Fitting a nanobody to ribosomal protein bS16

The site on small ribosomal subunit protein bS16 from Clostridioides difficile poses a mixed chemical problem. Positively charged lysines and arginines lie among leucines, valines, prolines and tyrosines, so a binder has to cover greasy surface while accommodating the charges beside it.

Target sequence: MAVKIRLKRMGANKKPFYRIVVADSRAPRDGKFIEEIGYYNPISEPKQVRINDEKAIKWLATGAQPTEVVKKLLVKNGVIEKFEASKQAK

Starting nanobody: QVQLVESGGGSVQAGGSLRLSCVASGDTVFLLVVGWFRQAPGKEREGVAALDNVDERTYYADSVKGRFTVSLDNAKNTVYLQMNSLKPEDTALYYCAANHAVRDDHFLPSNYKYWGQGTQVTVSA

Predicted structure:
Amino acid sequence: MAVKIRLKRMGANKKPFYRIVVADSRAPRDGKFIEEIGYYNPISEPKQVRINDEKAIKWLATGAQPTEVVKKLLVKNGVIEKFEASKQAK
Amino acid sequence: QVQLVESGGGSVQAGGSLRLSCVASGDTVFLLVVGWFRQAPGKEREGVAALDNVDERTYYADSVKGRFTVSLDNAKNTVYLQMNSLKPEDTALYYCAANHAVRDDHFLPSNYKYWGQGTQVTVSA
């Protein structure tokens, strides 16, 4: 069982804001996470996504599994492309 | 900036099956929740099923649990509602809805910004 990269909601119910976090799915935690790697603001126009590429690539290289929505965010922001390139350049 | 288009509605006898499709286009990367709602004549719109992309869970109204399944094909930006063991009381106009943020009640229509025009499902006895 590995770590996941997922959204964690913060902010008010009517003004949600999401952190992109790495969390260990093996340990029971009360919403705690290992590391924040970015955020997503769905309310802003244009919608804001910030991702620390180095942190994201590091965790992907260890086998961390993004949820489907996080994977889409990583693709849109070029992180998956950078990660795949780093594997080929070994 | 999101368009939702439902298809797959039709007429079927009780006990039959239908599969509804909802194709999303536009700014779909930011859709965090998709819901299926239905409205019979003279009744309020009610939630049927939802797919929450934040917690990766599906949610169902009690009246459809075990009979309906919601699923997602990310490659096609399409959400499906598989409806089995249909009953006459399932007759309604079915809507696909989506939002770029998840709010507490998955079955509250005001939590969904984007709506399709609906597809009719008719179940005869």

Numbering runs sequentially along each chain, without an antibody scheme, and CDR1 to CDR3 are the nanobody's binding loops. All structures and outcomes here are computed predictions, and none comes from an assay. Each step edits the binder and compares it with the parent, the best design so far.

Does the Phe30→Trp/Glu56→Gly/Val102→Leu variant hold on to the target more tightly?

Prediction: Seemingly not; its grip loosens. In the parent, CDR1's Phe30 lies against target Tyr40, Lys47, Val49, Leu73 and Lys76. CDR2's Glu56 forms a salt bridge with target Lys4, and CDR3's Val102 hydrogen-bonds through its backbone to target Arg9 and Tyr18. The variant cannot be placed reliably, but glycine necessarily gives up the salt bridge.

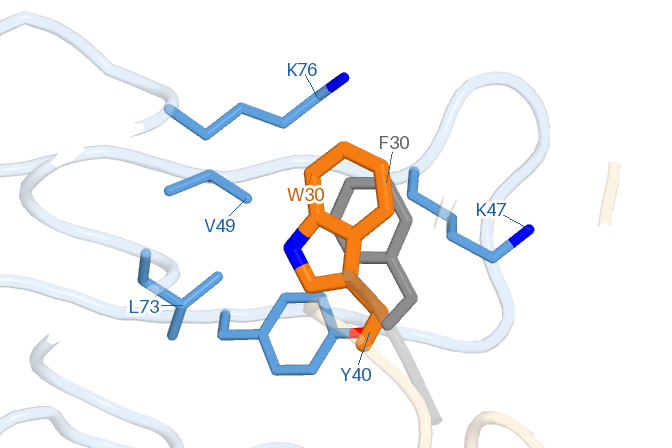
Binder Phe30→Trp beside target Tyr40, Lys47 and Leu73, with the old side chain gray, the new one orange and target residues blue. Each close-up shows one of several predicted models, with close polar atoms joined by dashes; only those that persist from model to model count as bonds in the text.

Suppose we introduce Phe30→Glu/Val54→Tyr. What happens to binding?

Prediction: Binding decreases. Glutamate puts a charge where a ring covers largely nonpolar surface, while tyrosine may crowd the spot where CDR2's Val54 meets target Leu7 and Tyr18. No dependable pose emerges to test either idea.

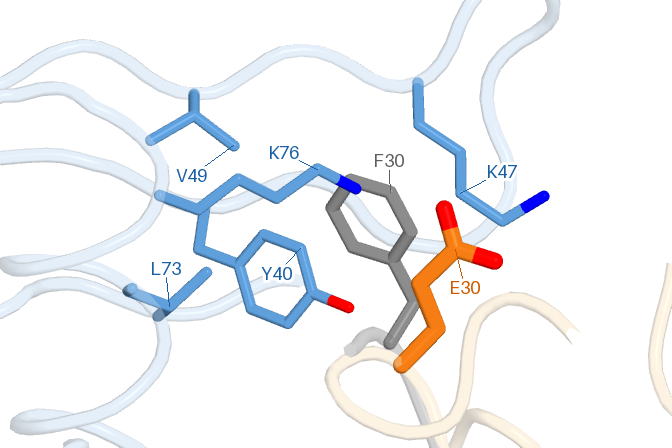
Binder Phe30→Glu near target Tyr40, Val49 and Leu73.

Does the Phe30→Tyr/Arg103→Tyr variant bind more tightly than the parent?

Prediction: Yes, it binds more tightly. Tyr30 keeps the ring's contacts except that with target Lys76. In CDR3, position 103 trades hydrogen bonds to the backbone of target Asn13 and Lys14 for contact with Lys14 and Pro16. A neutral ring may suit this positive target better than arginine, though the edits are not separated. This becomes the parent.

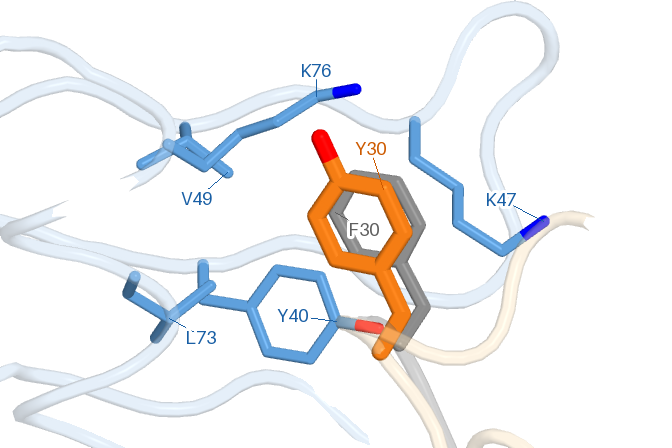
Binder Phe30→Tyr among target Tyr40, Lys47, Val49 and Leu73.

Does Asn53→Trp/Glu56→Phe give a firmer hold?

Prediction: Seemingly not; the grip loosens greatly. CDR2's Asn53 only grazes target Val69, and tryptophan may be too large there. Phenylalanine cannot replace Glu56's charge pairing with target Lys4. The variant's placement is uncertain, so both explanations are inferences.

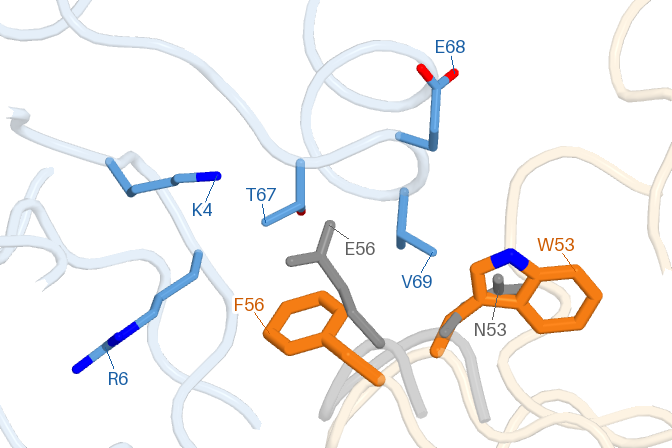
Binder Asn53→Trp/Glu56→Phe near target Lys4, Thr67 and Val69.

What happens to binding with Ala101→Gln/Asp104→Ser?

Prediction: Binding decreases sharply. In the parent's CDR3, Ala101 rests against target Pro16 and Pro42, and Asp104 forms a salt bridge with target Arg9. No trustworthy pose is found, but a polar group between prolines and a missing negative charge are both plausible costs.

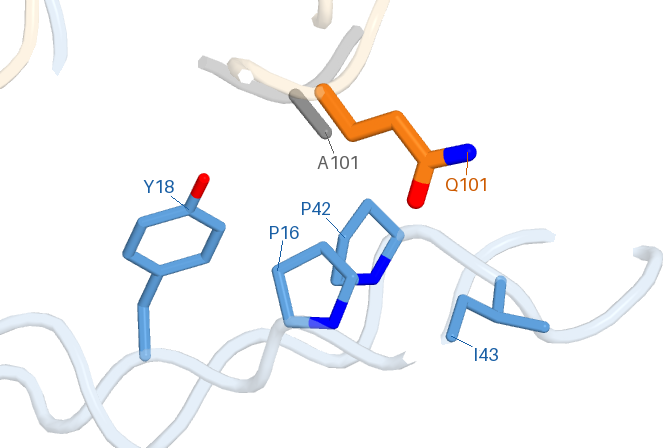
Binder Ala101→Gln beside target Pro16 and Pro42.

Is Tyr30→Arg/Asp55→Lys/Glu56→Tyr a tighter binder than the parent?

Prediction: No; binding is much weaker. Arginine brings positive charge toward target Lys47, lysine replaces a CDR2 aspartate that brushes target Arg29, and Glu56 no longer offers a partner to target Lys4. The modelling settles on no clear arrangement, though charge repulsion is a reasonable suspect.

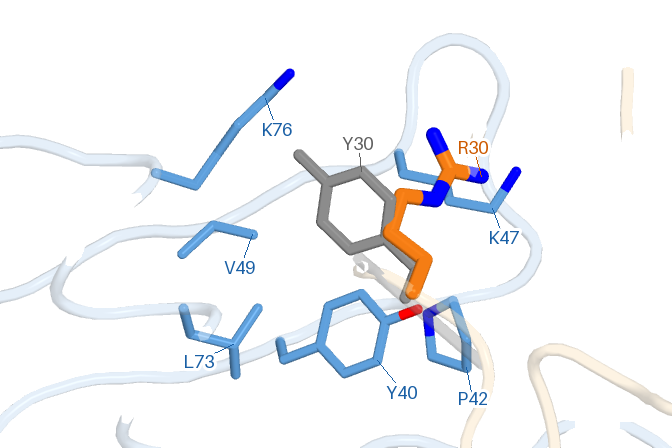
Binder Tyr30→Arg, laid onto the parent's pose, near target Tyr40, Lys47 and Lys76.

Does the Glu56→Tyr/His100→Asp/Tyr103→Ile variant grip more tightly?

Prediction: Seemingly not; its grip is far looser. The edits remove the salt bridge to target Lys4, the CDR3 histidine that hydrogen-bonds to target Lys47, and the ring against target Lys14 and Pro16. Without a reliable pose, their effects cannot be told apart.

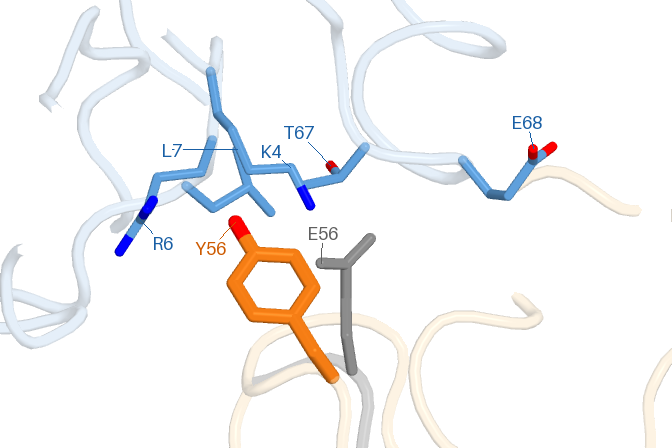
Binder Glu56→Tyr, laid onto the parent's pose, near target Lys4 and Thr67.

Suppose we introduce Asp55→Glu/His100→Asp/Val102→Thr. How does binding respond?

Prediction: Binding increases. Glu55 rests against target Arg29 and makes a backbone hydrogen bond to it. Asp100 forms a salt bridge with target Lys47, so this edit need not explain the previous loss. Thr102 keeps valine's shape and adds a hydroxyl that hydrogen-bonds to target Tyr18. Any of these may help, evidently outweighing binder Lys113's approach to the like-charged Lys47 and binder Asn74's lost hydrogen bond to target Glu68. All three edits carry forward.

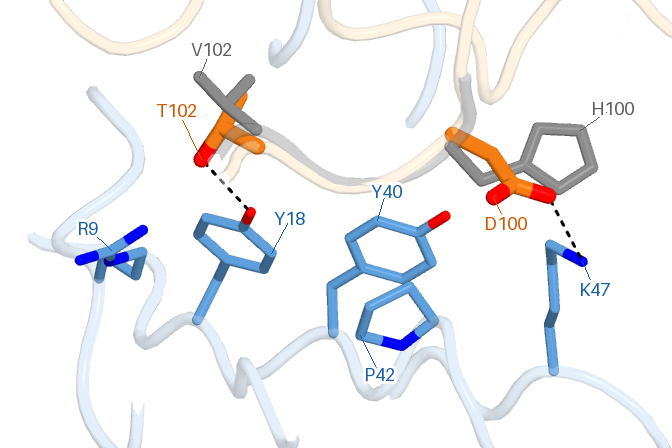
Binder His100→Asp/Val102→Thr with target Arg9, Tyr18, Tyr40 and Lys47.

Does Val29→Tyr/Tyr30→Phe/Leu32→Lys bind more tightly than the parent?

Prediction: No; binding is far weaker. In the parent's CDR1, Val29 touches target Lys72 and Lys76, while Leu32 nestles among target Leu7, Tyr18, Tyr40 and Val69. The variant has no credible pose. Burying lysine in that greasy patch seems the likeliest cost, since Phe30 already fits in the starting design.

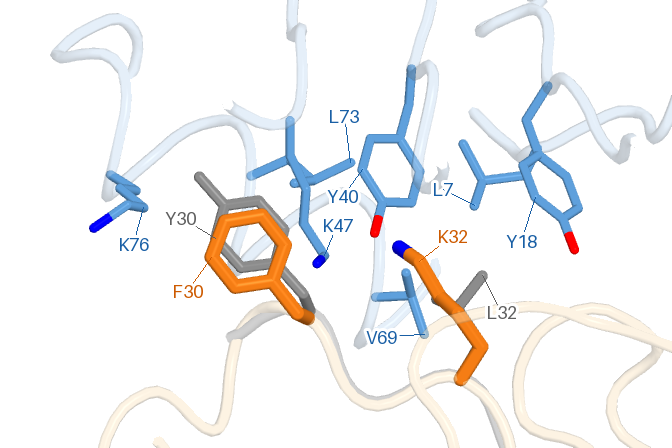
Binder Tyr30→Phe/Leu32→Lys, laid onto the parent's pose, near target Leu7, Tyr18, Tyr40 and Val69.

Does the Ala101→Ile/Tyr103→Thr/Asp104→Ser variant hold on more firmly?

Prediction: Seemingly not; its hold slackens greatly. Ile101 keeps target Pro16 but loses Pro42. Thr103 and Ser104 make no lasting contact, giving up target Asn13, Lys14 and the Arg9 salt bridge. Binder Leu32 and Asp100 also lose contacts with target Tyr40, suggesting that the disturbance spreads beyond the edited residues.

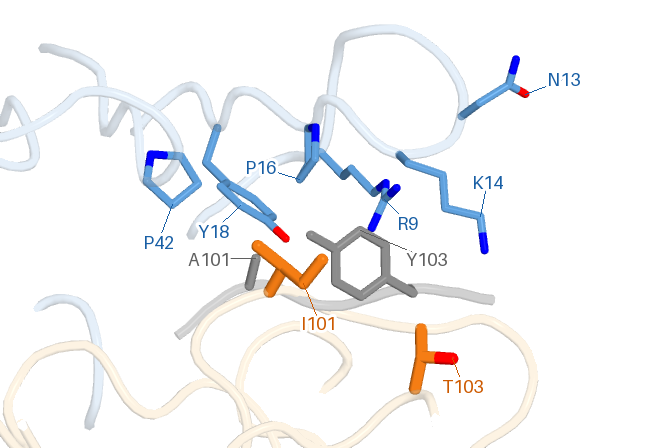
Binder Ala101→Ile/Tyr103→Thr near target Asn13, Lys14, Pro16 and Pro42.

What happens to binding with Leu32→Met/Val54→Asp?

Prediction: Binding drops steeply. Both parent residues cover target Leu7 and Tyr18. Methionine stays nonpolar but changes shape, whereas aspartate would be costly to strip of water there. The charge is the more obvious suspect, but the pose is too uncertain to say.

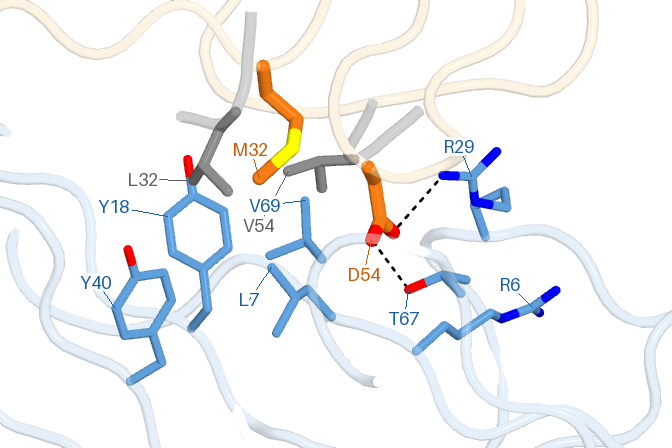
Binder Leu32→Met/Val54→Asp near target Leu7, Tyr18 and Val69.

Is the Asn53→Leu/Asn99→Asp variant a tighter binder than the parent?

Prediction: Yes, binding is tighter. Leu53 touches target Val69, as asparagine does in the parent, but offers a better nonpolar match. Position 99 in CDR3 has no steady contact before or after, though its new charge may complement the positive target from a distance. The contacts alone do not explain the gain. Both edits are kept.

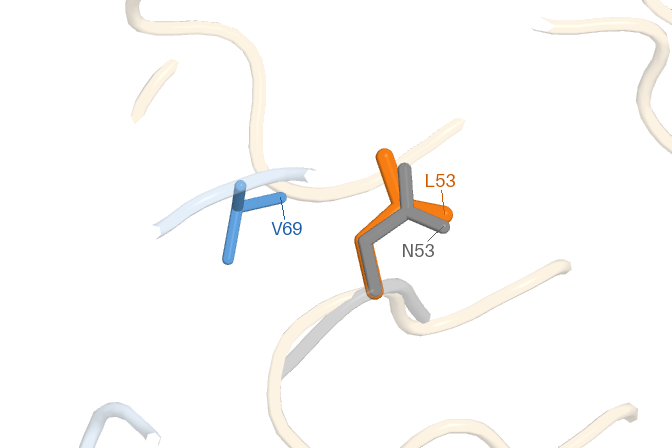
Binder Asn53→Leu beside target Val69.

Does Val29→Asp/Ala101→Tyr/Tyr103→Gln tighten the grip?

Prediction: Seemingly not; the grip loosens. Asp29 exchanges valine's contacts with target Lys72 and Lys76 for a salt bridge to Lys76. Tyr101 adds target Tyr18 and Ile43 to the prolines, and Gln103 hydrogen-bonds to the target's Lys14 backbone but leaves Pro16. The new contacts look attractive and do not explain the loss; the nonpolar ones surrendered may matter more.

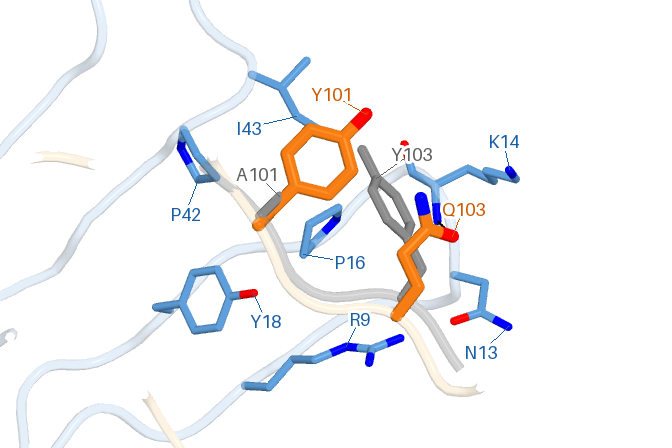
Binder Ala101→Tyr/Tyr103→Gln among target Lys14, Pro16, Tyr18 and Pro42.

Suppose we introduce Glu56→Gly/Tyr103→Ser/Asp104→Ser. What happens to binding?

Prediction: Binding falls a long way, and the variant cannot be positioned with confidence. These small side chains cannot supply the salt bridges to target Lys4 and Arg9 or the ring against target Pro16, which probably leaves CDR2 and CDR3 poorly anchored.

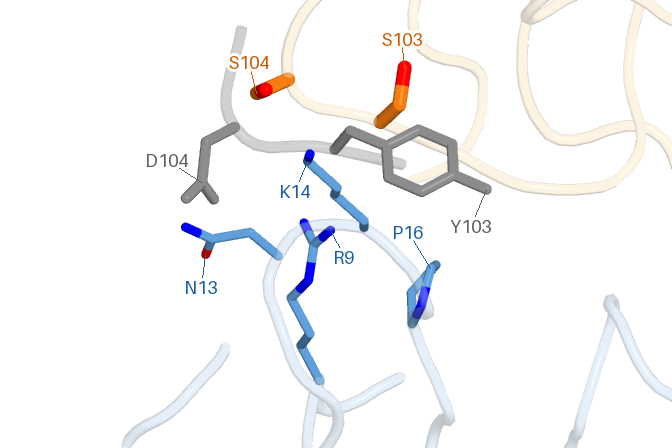
Binder Tyr103→Ser/Asp104→Ser near target Arg9, Asn13, Lys14 and Pro16.

Does Tyr30→Asn/Glu55→Arg/Tyr103→Phe bind more tightly than the parent?

Prediction: No; binding is much weaker. Asparagine cannot cover target Tyr40 and Leu73 as a ring does, and Arg55 would face the like-charged target Arg29. Phe103 keeps its ring and looks the mildest change, though no reliable pose confirms this.

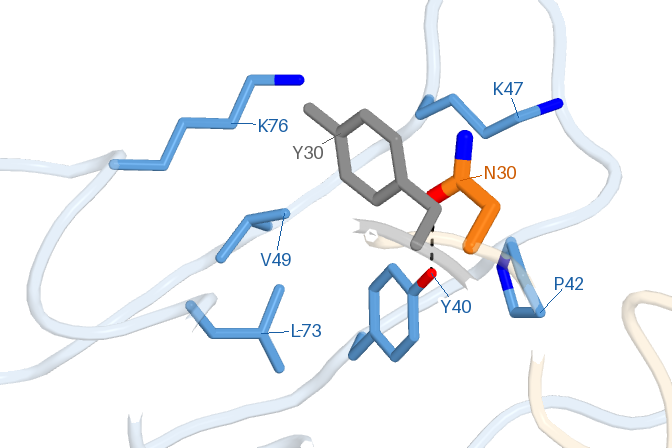
Binder Tyr30→Asn near target Tyr40, Lys47, Leu73 and Lys76.

Does the Tyr30→Phe/Val33→Ala/Val34→Tyr variant hold on more tightly?

Prediction: Seemingly yes. Phe30 keeps tyrosine's contacts and regains a backbone hydrogen bond to target Tyr40, while binder Tyr103 loses touch with target Lys14. CDR1 positions 33 and 34 have no steady target contact before or after, so any effect is presumably indirect, perhaps through loop shape. No single edit can claim the gain, and all three are kept.

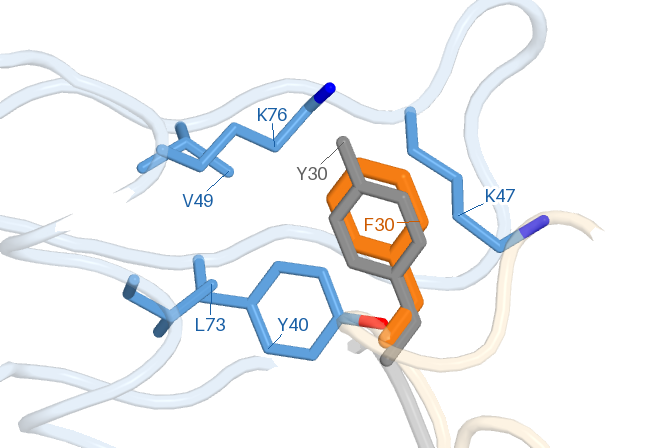
Binder Tyr30→Phe among target Tyr40, Lys47, Leu73 and Lys76.

This last variant is the best overall. It is predicted to bind far better than the start, with moderate confidence in the modelled interface.

Final nanobody: QVQLVESGGGSVQAGGSLRLSCVASGDTVFLLAYGWFRQAPGKEREGVAALDLVEERTYYADSVKGRFTVSLDNAKNTVYLQMNSLKPEDTALYYCAADDATYDDHFLPSNYKYWGQGTQVTVSA

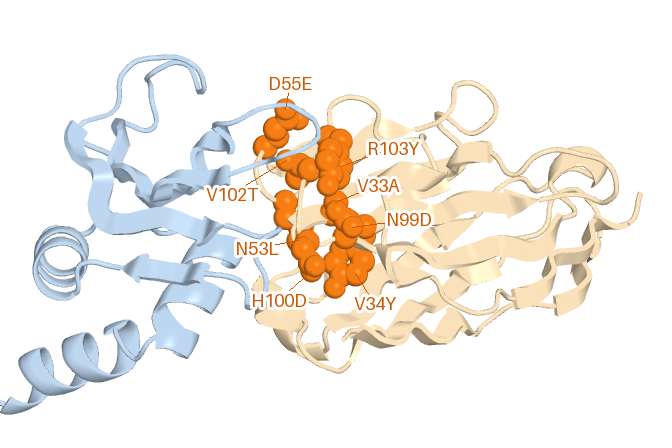
The final complex, with the target pale blue, the binder pale orange and side chains that differ from the start as orange spheres.

The predictions favor a nonpolar core flanked by acidic side chains, although edits always come in groups and each preference is an inference. The core is phenylalanine or tyrosine at binder position 30 against target Tyr40 and Leu73, binder Leu32 and Val54 over target Leu7 and Tyr18, and binder Leu53 on target Val69. Around it, binder Glu56 pairs with target Lys4 and Arg29, Asp100 with target Lys47, and Asp104 with target Arg9. In CDR3, the favored designs have a small Ala101 between the target's prolines, Thr102 hydrogen-bonded to target Tyr18, and Tyr103 against target Pro16.

The predictions disfavor charges in the core, positive residues at binder position 55, and removing the acid at 56 or 104, which accompanies a loss every time. Extra acid is no guarantee: it appears to serve best beside a target lysine or arginine where it displaces no nonpolar contact.